# Replacements in a minibinder against a Eubacteriales FMN-binding protein

The target is a pyridoxamine 5'-phosphate oxidase-related, FMN-binding protein from Eubacteriales: MKITRDMWEKIRRYYSEALKASMHCSIATVSNHGIPNVSPIGSLMLKDDYSGFFFDIFAGTLSKNIDLNNHVCILCVNTGKLFWLKSLYLNRFGKPSGLKLIGTAGNKREATEEEIESFRSYIKPLKSFKGYHTLWDNLQYVREVRFTDYYPVNTGKMTFDL

The starting design is an 84-residue minibinder: GSKVRVKVRKEDVEVTKKLLKLFGLRVVEEKPSDDPDYYILVVELEDGNPFDEEDLEVIKALLVKFLGYSPSEASLIEVEPVDQ

In silico complex, binder last:
Amino acid sequence: MKITRDMWEKIRRYYSEALKASMHCSIATVSNHGIPNVSPIGSLMLKDDYSGFFFDIFAGTLSKNIDLNNHVCILCVNTGKLFWLKSLYLNRFGKPSGLKLIGTAGNKREATEEEIESFRSYIKPLKSFKGYHTLWDNLQYVREVRFTDYYPVNTGKMTFDL
Amino acid sequence: GSKVRVKVRKEDVEVTKKLLKLFGLRVVEEKPSDDPDYYILVVELEDGNPFDEEDLEVIKALLVKFLGYSPSEASLIEVEPVDQ
Repeated sequence: MKITRDMWEKIRRYYSEALKASMHCSIATVSNHGIPNVSPIGSLMLKDDYSGFFFDIFAGTLSKNIDLNNHVCILCVNTGKLFWLKSLYLNRFGKPSGLKLIGTAGNKREATEEEIESFRSYIKPLKSFKGYHTLWDNLQYVREVRFTDYYPVNTGKMTFDL
Repeated sequence: GSKVRVKVRKEDVEVTKKLLKLFGLRVVEEKPSDDPDYYILVVELEDGNPFDEEDLEVIKALLVKFLGYSPSEASLIEVEPVDQ
């Protein structure tokens, strides 16, 4: 389904809320030989112009695939306990159980100070843990993503469209 | 609102805290109510999202169900927003 201005604002709200519960979304890429890859990303930030960015920290399969084929699919699933209990109790979802975004990723570029600060303020409570420094001390590179299409996850008669 | 007040009978407090945790809620305050037979538990969603109106109704319904209250006893459990 094509993204419109009104739908983009609903999509951003959905991602903001769902990421608070799930702490990550998944990004799908394809190698030059058609081999799929799915990676978690915990740093996706959506902007008001049908775009977003995420930090490209560990130059792995995700990064290699995007360099050769920039088409991506991002999936966010709402894992909130009350959200799921309520939906099962009422036999309906009041929000999508998950939402896919279809688009293209840009080239790796240096992050701006604003982008780095935006993400670091979000993860600041974890600063005292060793793992924080291993994962997030060196936030140097981002990739922009531009989105054209979206799909709610199909849950049959319980499916909630935006 | 980010906080909800759950009023339950004193004898149900410990079981209610366990149920609220299973529902994905965090108890941030526990205090006696004006009625000495009742306690108030103030809760937030664990994930930090705000409650909507339907959430409050469902929390009450789930508590009534899992504490084993009859429909006529449902009013003994109150779930209200903290904000006035």

The target's mostly helical site mixes hydrophobic Leu82, Leu85, Tyr89 and Leu90 with positively charged Lys81, Lys86 and Arg92. The binder meets these chiefly through helix 2, helped by helix 1, strand 3 and a loop that also reaches target Glu17, Lys20 and Ala21.

All structures and outcomes are computed, not measured, with each change judged by how a model scores the predicted interface. Each variant is made from and compared with the incumbent, the best design so far.

## K21Q and L62D

What follows from K21Q in helix 1 and L62D in helix 2? The pair is predicted to destabilize the complex greatly, leaving no reliable pose. Binder Lys21 only grazes target Lys81, whereas binder Leu62 rests against target Tyr89. Placing a charge against that ring is a plausible cost, though neither replacement is tested alone.

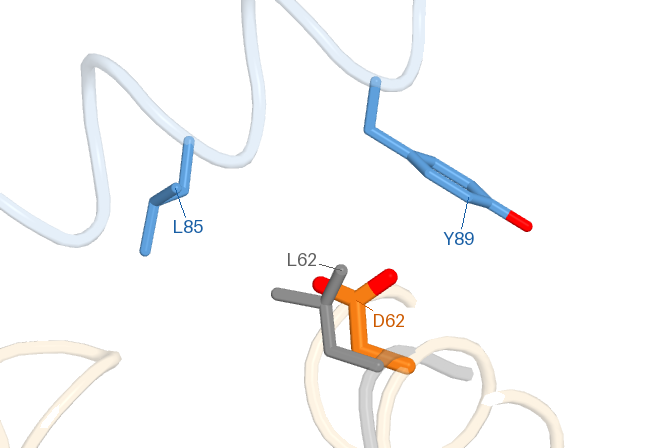
L62D is shown with the old side chain gray, the new one orange, and target Leu85 and Tyr89 blue. These views use one predicted model apiece and draw its polar contacts as dashes; the discussion ignores those that don't recur across predictions.

## F23V and E54K

How do F23V in helix 1 and E54K in helix 2 fare? They are far inferior by the score, and the binder's placement becomes uncertain. Binder Phe23 lies against target Leu85 and shares a backbone hydrogen bond with target Leu82, while binder Glu54 forms salt bridges with target Lys86 and Arg92. Reduced packing, charge repulsion or both could be responsible.

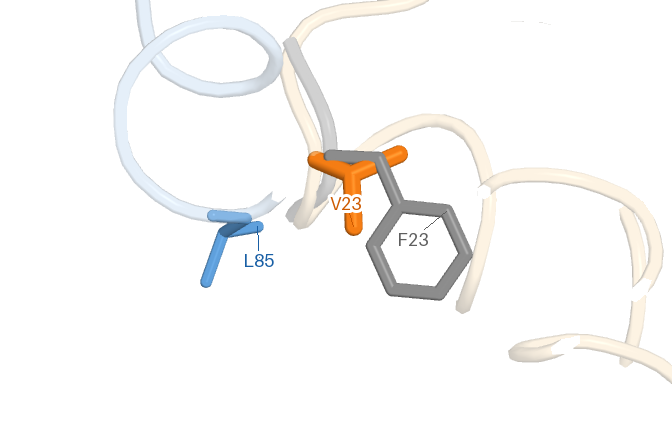
F23V is shown beside target Leu85.

## F23W and L45I

What do F23W in helix 1 and L45I in strand 3 do? They are predicted to stabilize the complex, and this variant becomes the incumbent. Trp23 keeps the backbone bond to target Leu82 and the contact with Leu85, and Ile45 still meets target Leu82. Binder Leu62 now reaches target Leu85 too. The hydrophobic surfaces may fit more closely, but neither replacement can take sole credit.

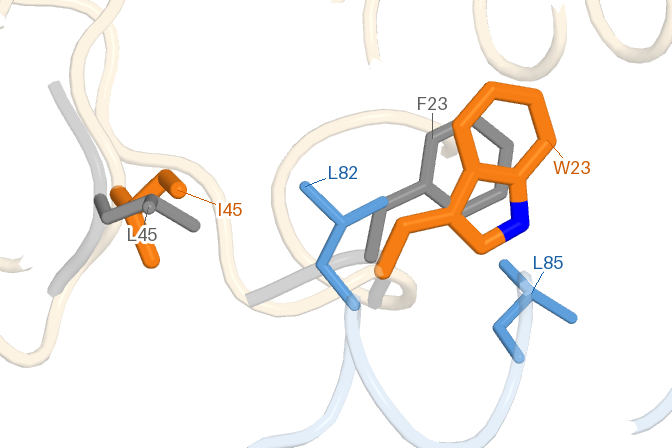
F23W and L45I appear with target Leu82 and Leu85.

## D47E

Does the loop replacement D47E matter? It is predicted to diminish binding sharply. Binder Asp47 sits against target Ala21, and with glutamate no dependable pose emerges. The charge is unchanged, so the extra methylene may suit the loop poorly, although the contacts do not show why.

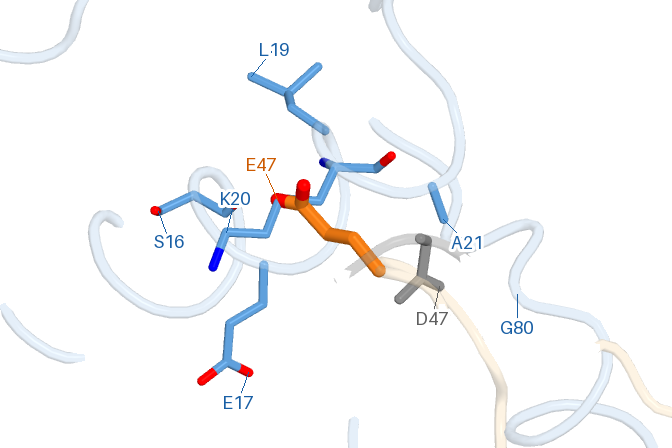
D47E is laid onto the earlier design's pose, among target Ser16, Glu17, Leu19, Lys20, Ala21 and Gly80.

## I45L and D52Q

What happens with I45L in strand 3 and D52Q in the loop? The score places this variant far below the incumbent. Leu45 still contacts target Leu82, but binder Leu62 loses target Leu85. Neutral Gln52 offers target Lys86 a hydrogen bond where aspartate makes a salt bridge. Either looser packing or weaker charge attraction could account for the drop.

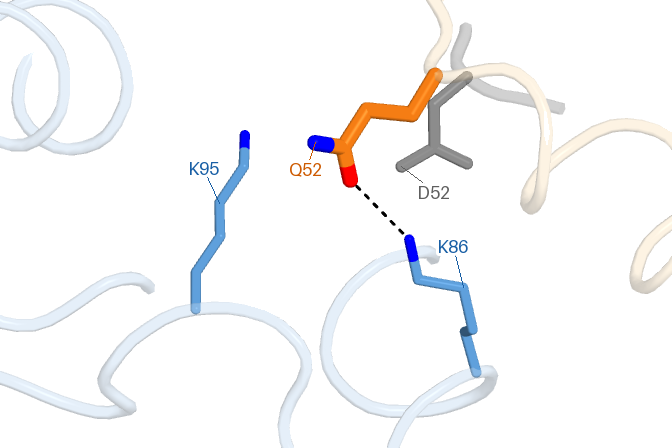
D52Q is drawn with target Lys86 and Lys95.

## G48A and I59V

How does the complex respond to G48A in the loop and I59V in helix 2? It is predicted to be less stable. Ala48, like glycine, only brushes target Lys20. Val59, a carbon smaller than isoleucine, nearly loses touch with target Leu82. That thinner packing is a likely cause, though alanine may also strain the loop.

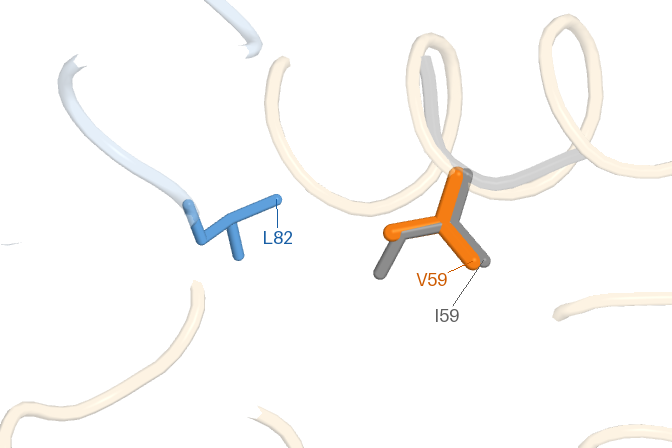
I59V appears beside target Leu82.

## K21R

What is the effect of K21R in helix 1? The score is essentially unchanged, and the incumbent stays. Lysine has only marginal contact with target Lys81, and arginine makes no lasting target contact. Exchanging positive side chains at the rim seems to matter little.

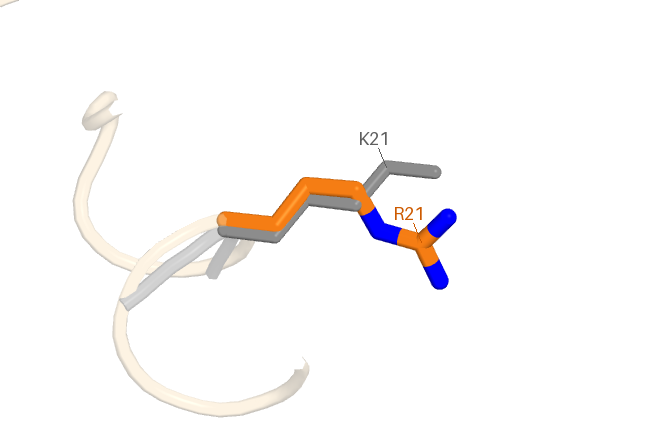
K21R is shown with no target residue near enough to draw.

## E54K

What does E54K do alone? It is predicted to diminish binding. Binder Glu54 lies against target Lys86 and Leu90 and pairs its charge with Lys86 and Arg92, whereas the new lysine merely skims Lys86. Reversing the charge probably turns attraction into repulsion. The loss is smaller than with F23V included, though the incumbent differs too.

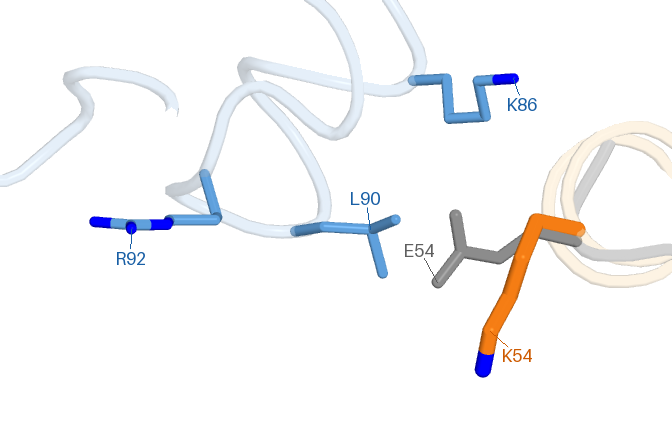
E54K is drawn with target Lys86, Leu90 and Arg92.

## P50D

How does the loop replacement P50D compare? It is superior by the score and is carried forward in the new incumbent. Neither proline nor aspartate holds a steady contact with the target, so contacts do not explain the gain. A freer backbone or added negative charge near a positive site might contribute.

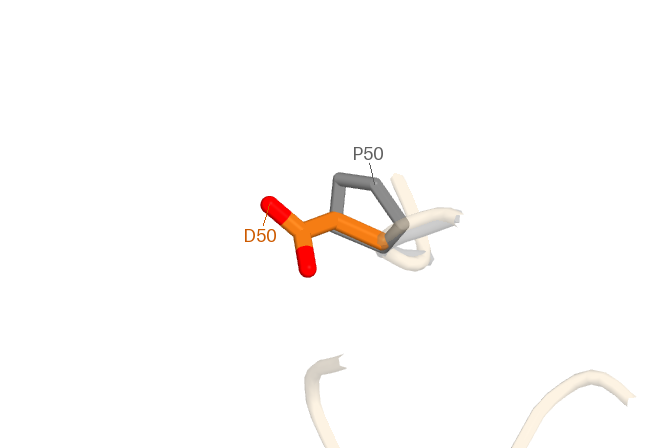
P50D appears with no target residue within drawing range.

## D47W and N49Y

What comes of putting D47W and N49Y in the loop? Predicted binding falls steeply, with no trustworthy pose. In the incumbent, Asp47 meets target Ala21, while Asn49 nestles against target Glu17 and Lys20 and hydrogen bonds to the Glu17 backbone. Bulky aromatic rings may not fit where these short polar side chains do, but their separate effects are unknown.

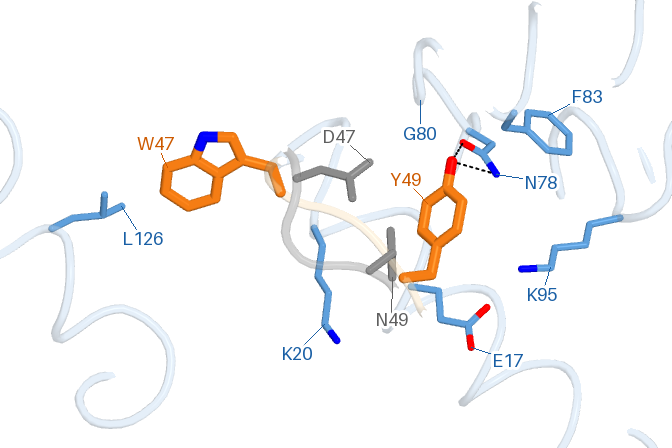
N49Y and D47W are shown with target Glu17, Lys20, Asn78, Gly80, Phe83, Lys95 and Leu126.

## G48Q

How does G48Q, in the same loop, turn out? It is predicted to destabilize the complex severely. Gln48 grazes target Lys20, as glycine does, and also Phe83. Binder Asp47 gains a hydrogen bond to the target Lys81 backbone, and binder Asn49 switches its bond from the target Glu17 backbone to Lys20. Meanwhile, binder Asp55 and Leu62 lose their packing against target Lys86 and Leu85, respectively. Glycine may permit a loop shape that seats helix 2 well, a benefit the new bonds apparently cannot replace.

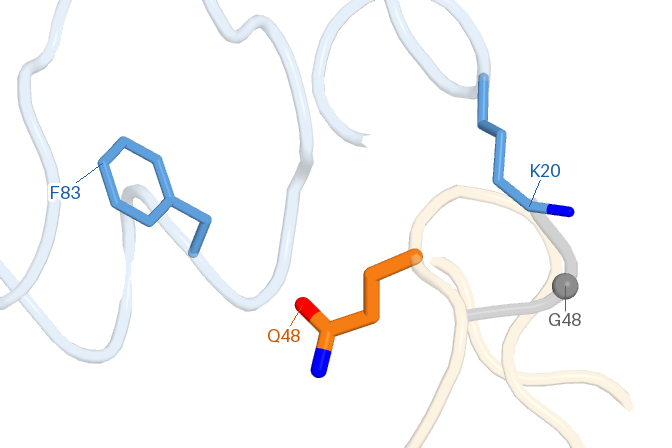
G48Q is shown near target Lys20 and Phe83, with the old binder laid onto the new pose.

## F51L

What does the loop replacement F51L change? The variant is inferior by the score. Binder Phe51 presses against target Leu82, which the new leucine scarcely reaches. Both side chains are hydrophobic, so the ring's size and shape probably matter.

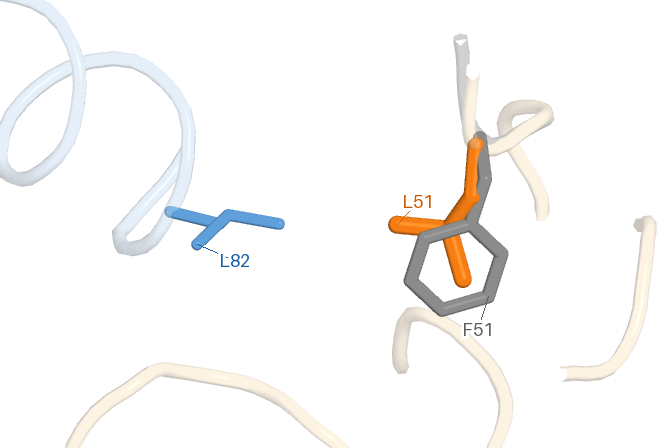
F51L is drawn beside target Leu82.

## D55W

Where does D55W in helix 2 leave the design? It is far inferior by the score, and the model cannot place it reliably. Binder Asp55 fits against target Leu82 and Lys86 and forms a salt bridge with the latter. Tryptophan removes the charge and probably crowds this central spot.

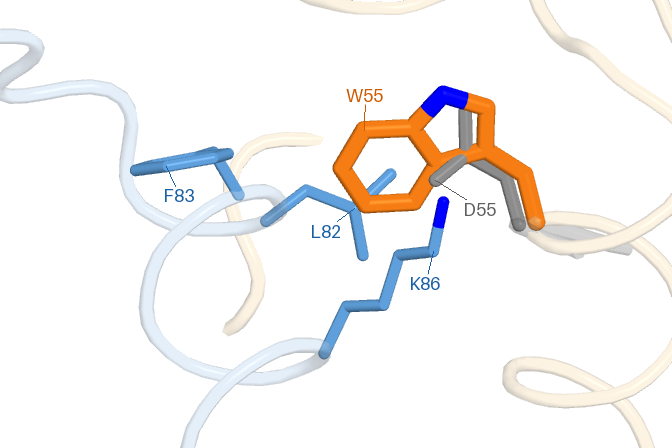
D55W appears with target Leu82, Phe83 and Lys86.

## D47E with Asp50 present

How does D47E behave now that the binder carries Asp50? It is again predicted to diminish binding, though less drastically. Glu47 keeps the contact with target Ala21 and adds Lys20, while binder Glu46 gains a salt bridge to target Lys81. These gains leave the decline unexplained: more contacts need not mean a better prediction.

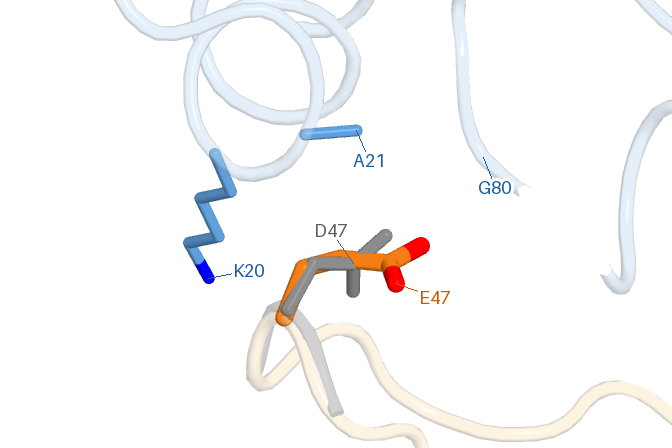
D47E is shown with target Lys20, Ala21 and Gly80.

## L25Y and A61I

What results from L25Y in strand 2 and A61I in helix 2? A large destabilization is predicted, and no convincing pose remains. Binder Leu25 hardly reaches target Leu82, while binder Ala61 tucks against target Tyr89. Branched isoleucine may collide with that ring, although the larger Tyr25 could also disturb the fit.

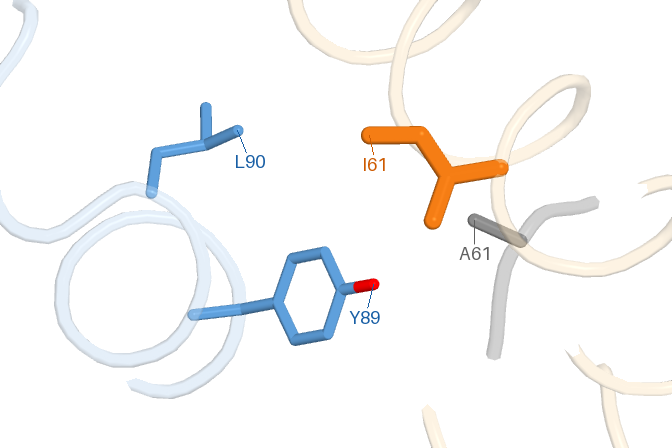
A61I is drawn with target Tyr89 and Leu90.

## L22Q

Does L22Q in helix 1 shift the prediction? The variant scores about level with the incumbent and is not kept. Both side chains only brush target Lys81, which may explain why a polar residue is tolerated. Binder Glu54 loses its salt bridge to target Lys86 without evident cost, perhaps because binder Asp52 and Asp55 still pair with that lysine.

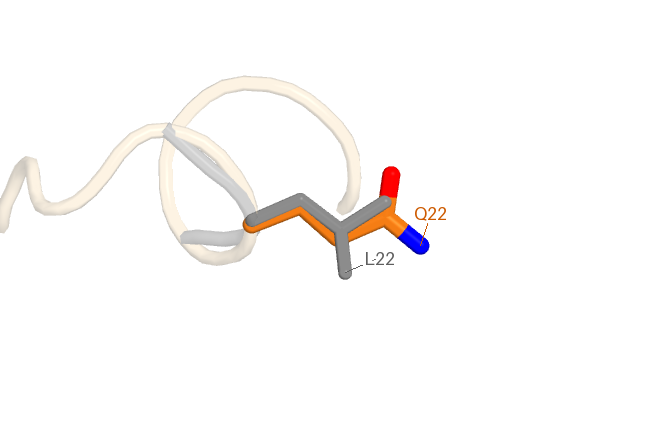
L22Q is shown with no target residue close enough to include.

## L22Y and I59Q

What about L22Y in helix 1 with I59Q in helix 2? Together they are predicted to diminish binding greatly, leaving the pose unresolved. Binder Leu22 is peripheral, just touching target Lys81, whereas binder Ile59 packs against target Leu82. Polar glutamine in that hydrophobic cluster is the likelier cause, but tyrosine's share is unknown.

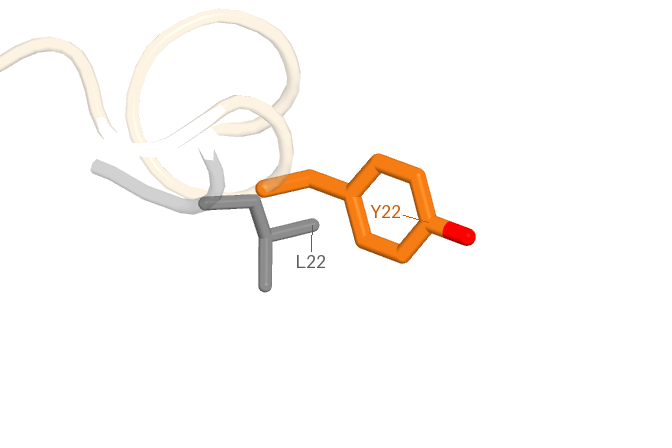
L22Y appears with no target residue near enough to draw.

## The resulting design

The best design overall carries F23W, L45I and P50D, is superior to the start by the score, and has a confidently predicted interface: GSKVRVKVRKEDVEVTKKLLKLWGLRVVEEKPSDDPDYYILVVEIEDGNDFDEEDLEVIKALLVKFLGYSPSEASLIEVEPVDQ

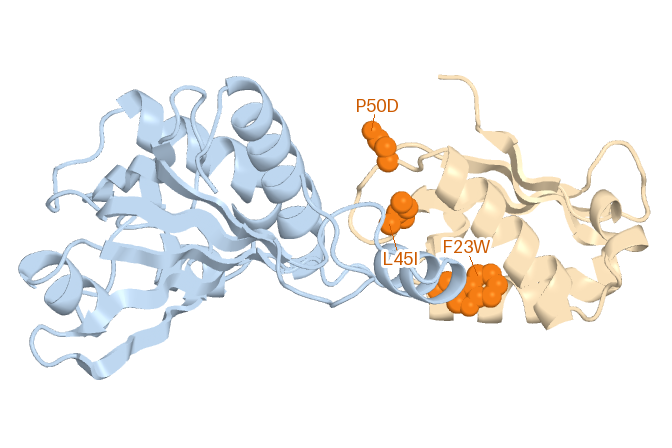
The final complex shows the target in pale blue, the binder in pale orange, and the side chains changed from the start as orange spheres.

## What this target wants from a binder

The predictions favor a closely fitted hydrophobic face. Binder Ile45, Phe51 and Ile59 surround target Leu82, while binder Trp23 bonds to its backbone and covers target Leu85. Binder Val58, a small Ala61 and Leu62 meet target Tyr89.

Beside that face, they favor acidic side chains at binder positions 52, 54 and 55, facing target Lys86 and Arg92. The binder's loop does best with short Asp47, flexible Gly48, hydrogen-bonding Asn49 and Asp50, which helps without steady contact. Binder positions 21 and 22 tolerate the single replacements tried.

The predictions argue against shrinking the hydrophobic side chains or making them polar, removing the acids, and adding bulk at binder positions 47 to 49, 55 or 61. That advice is firmest at positions 47, 48, 51, 54 and 55, where replacements are tested alone.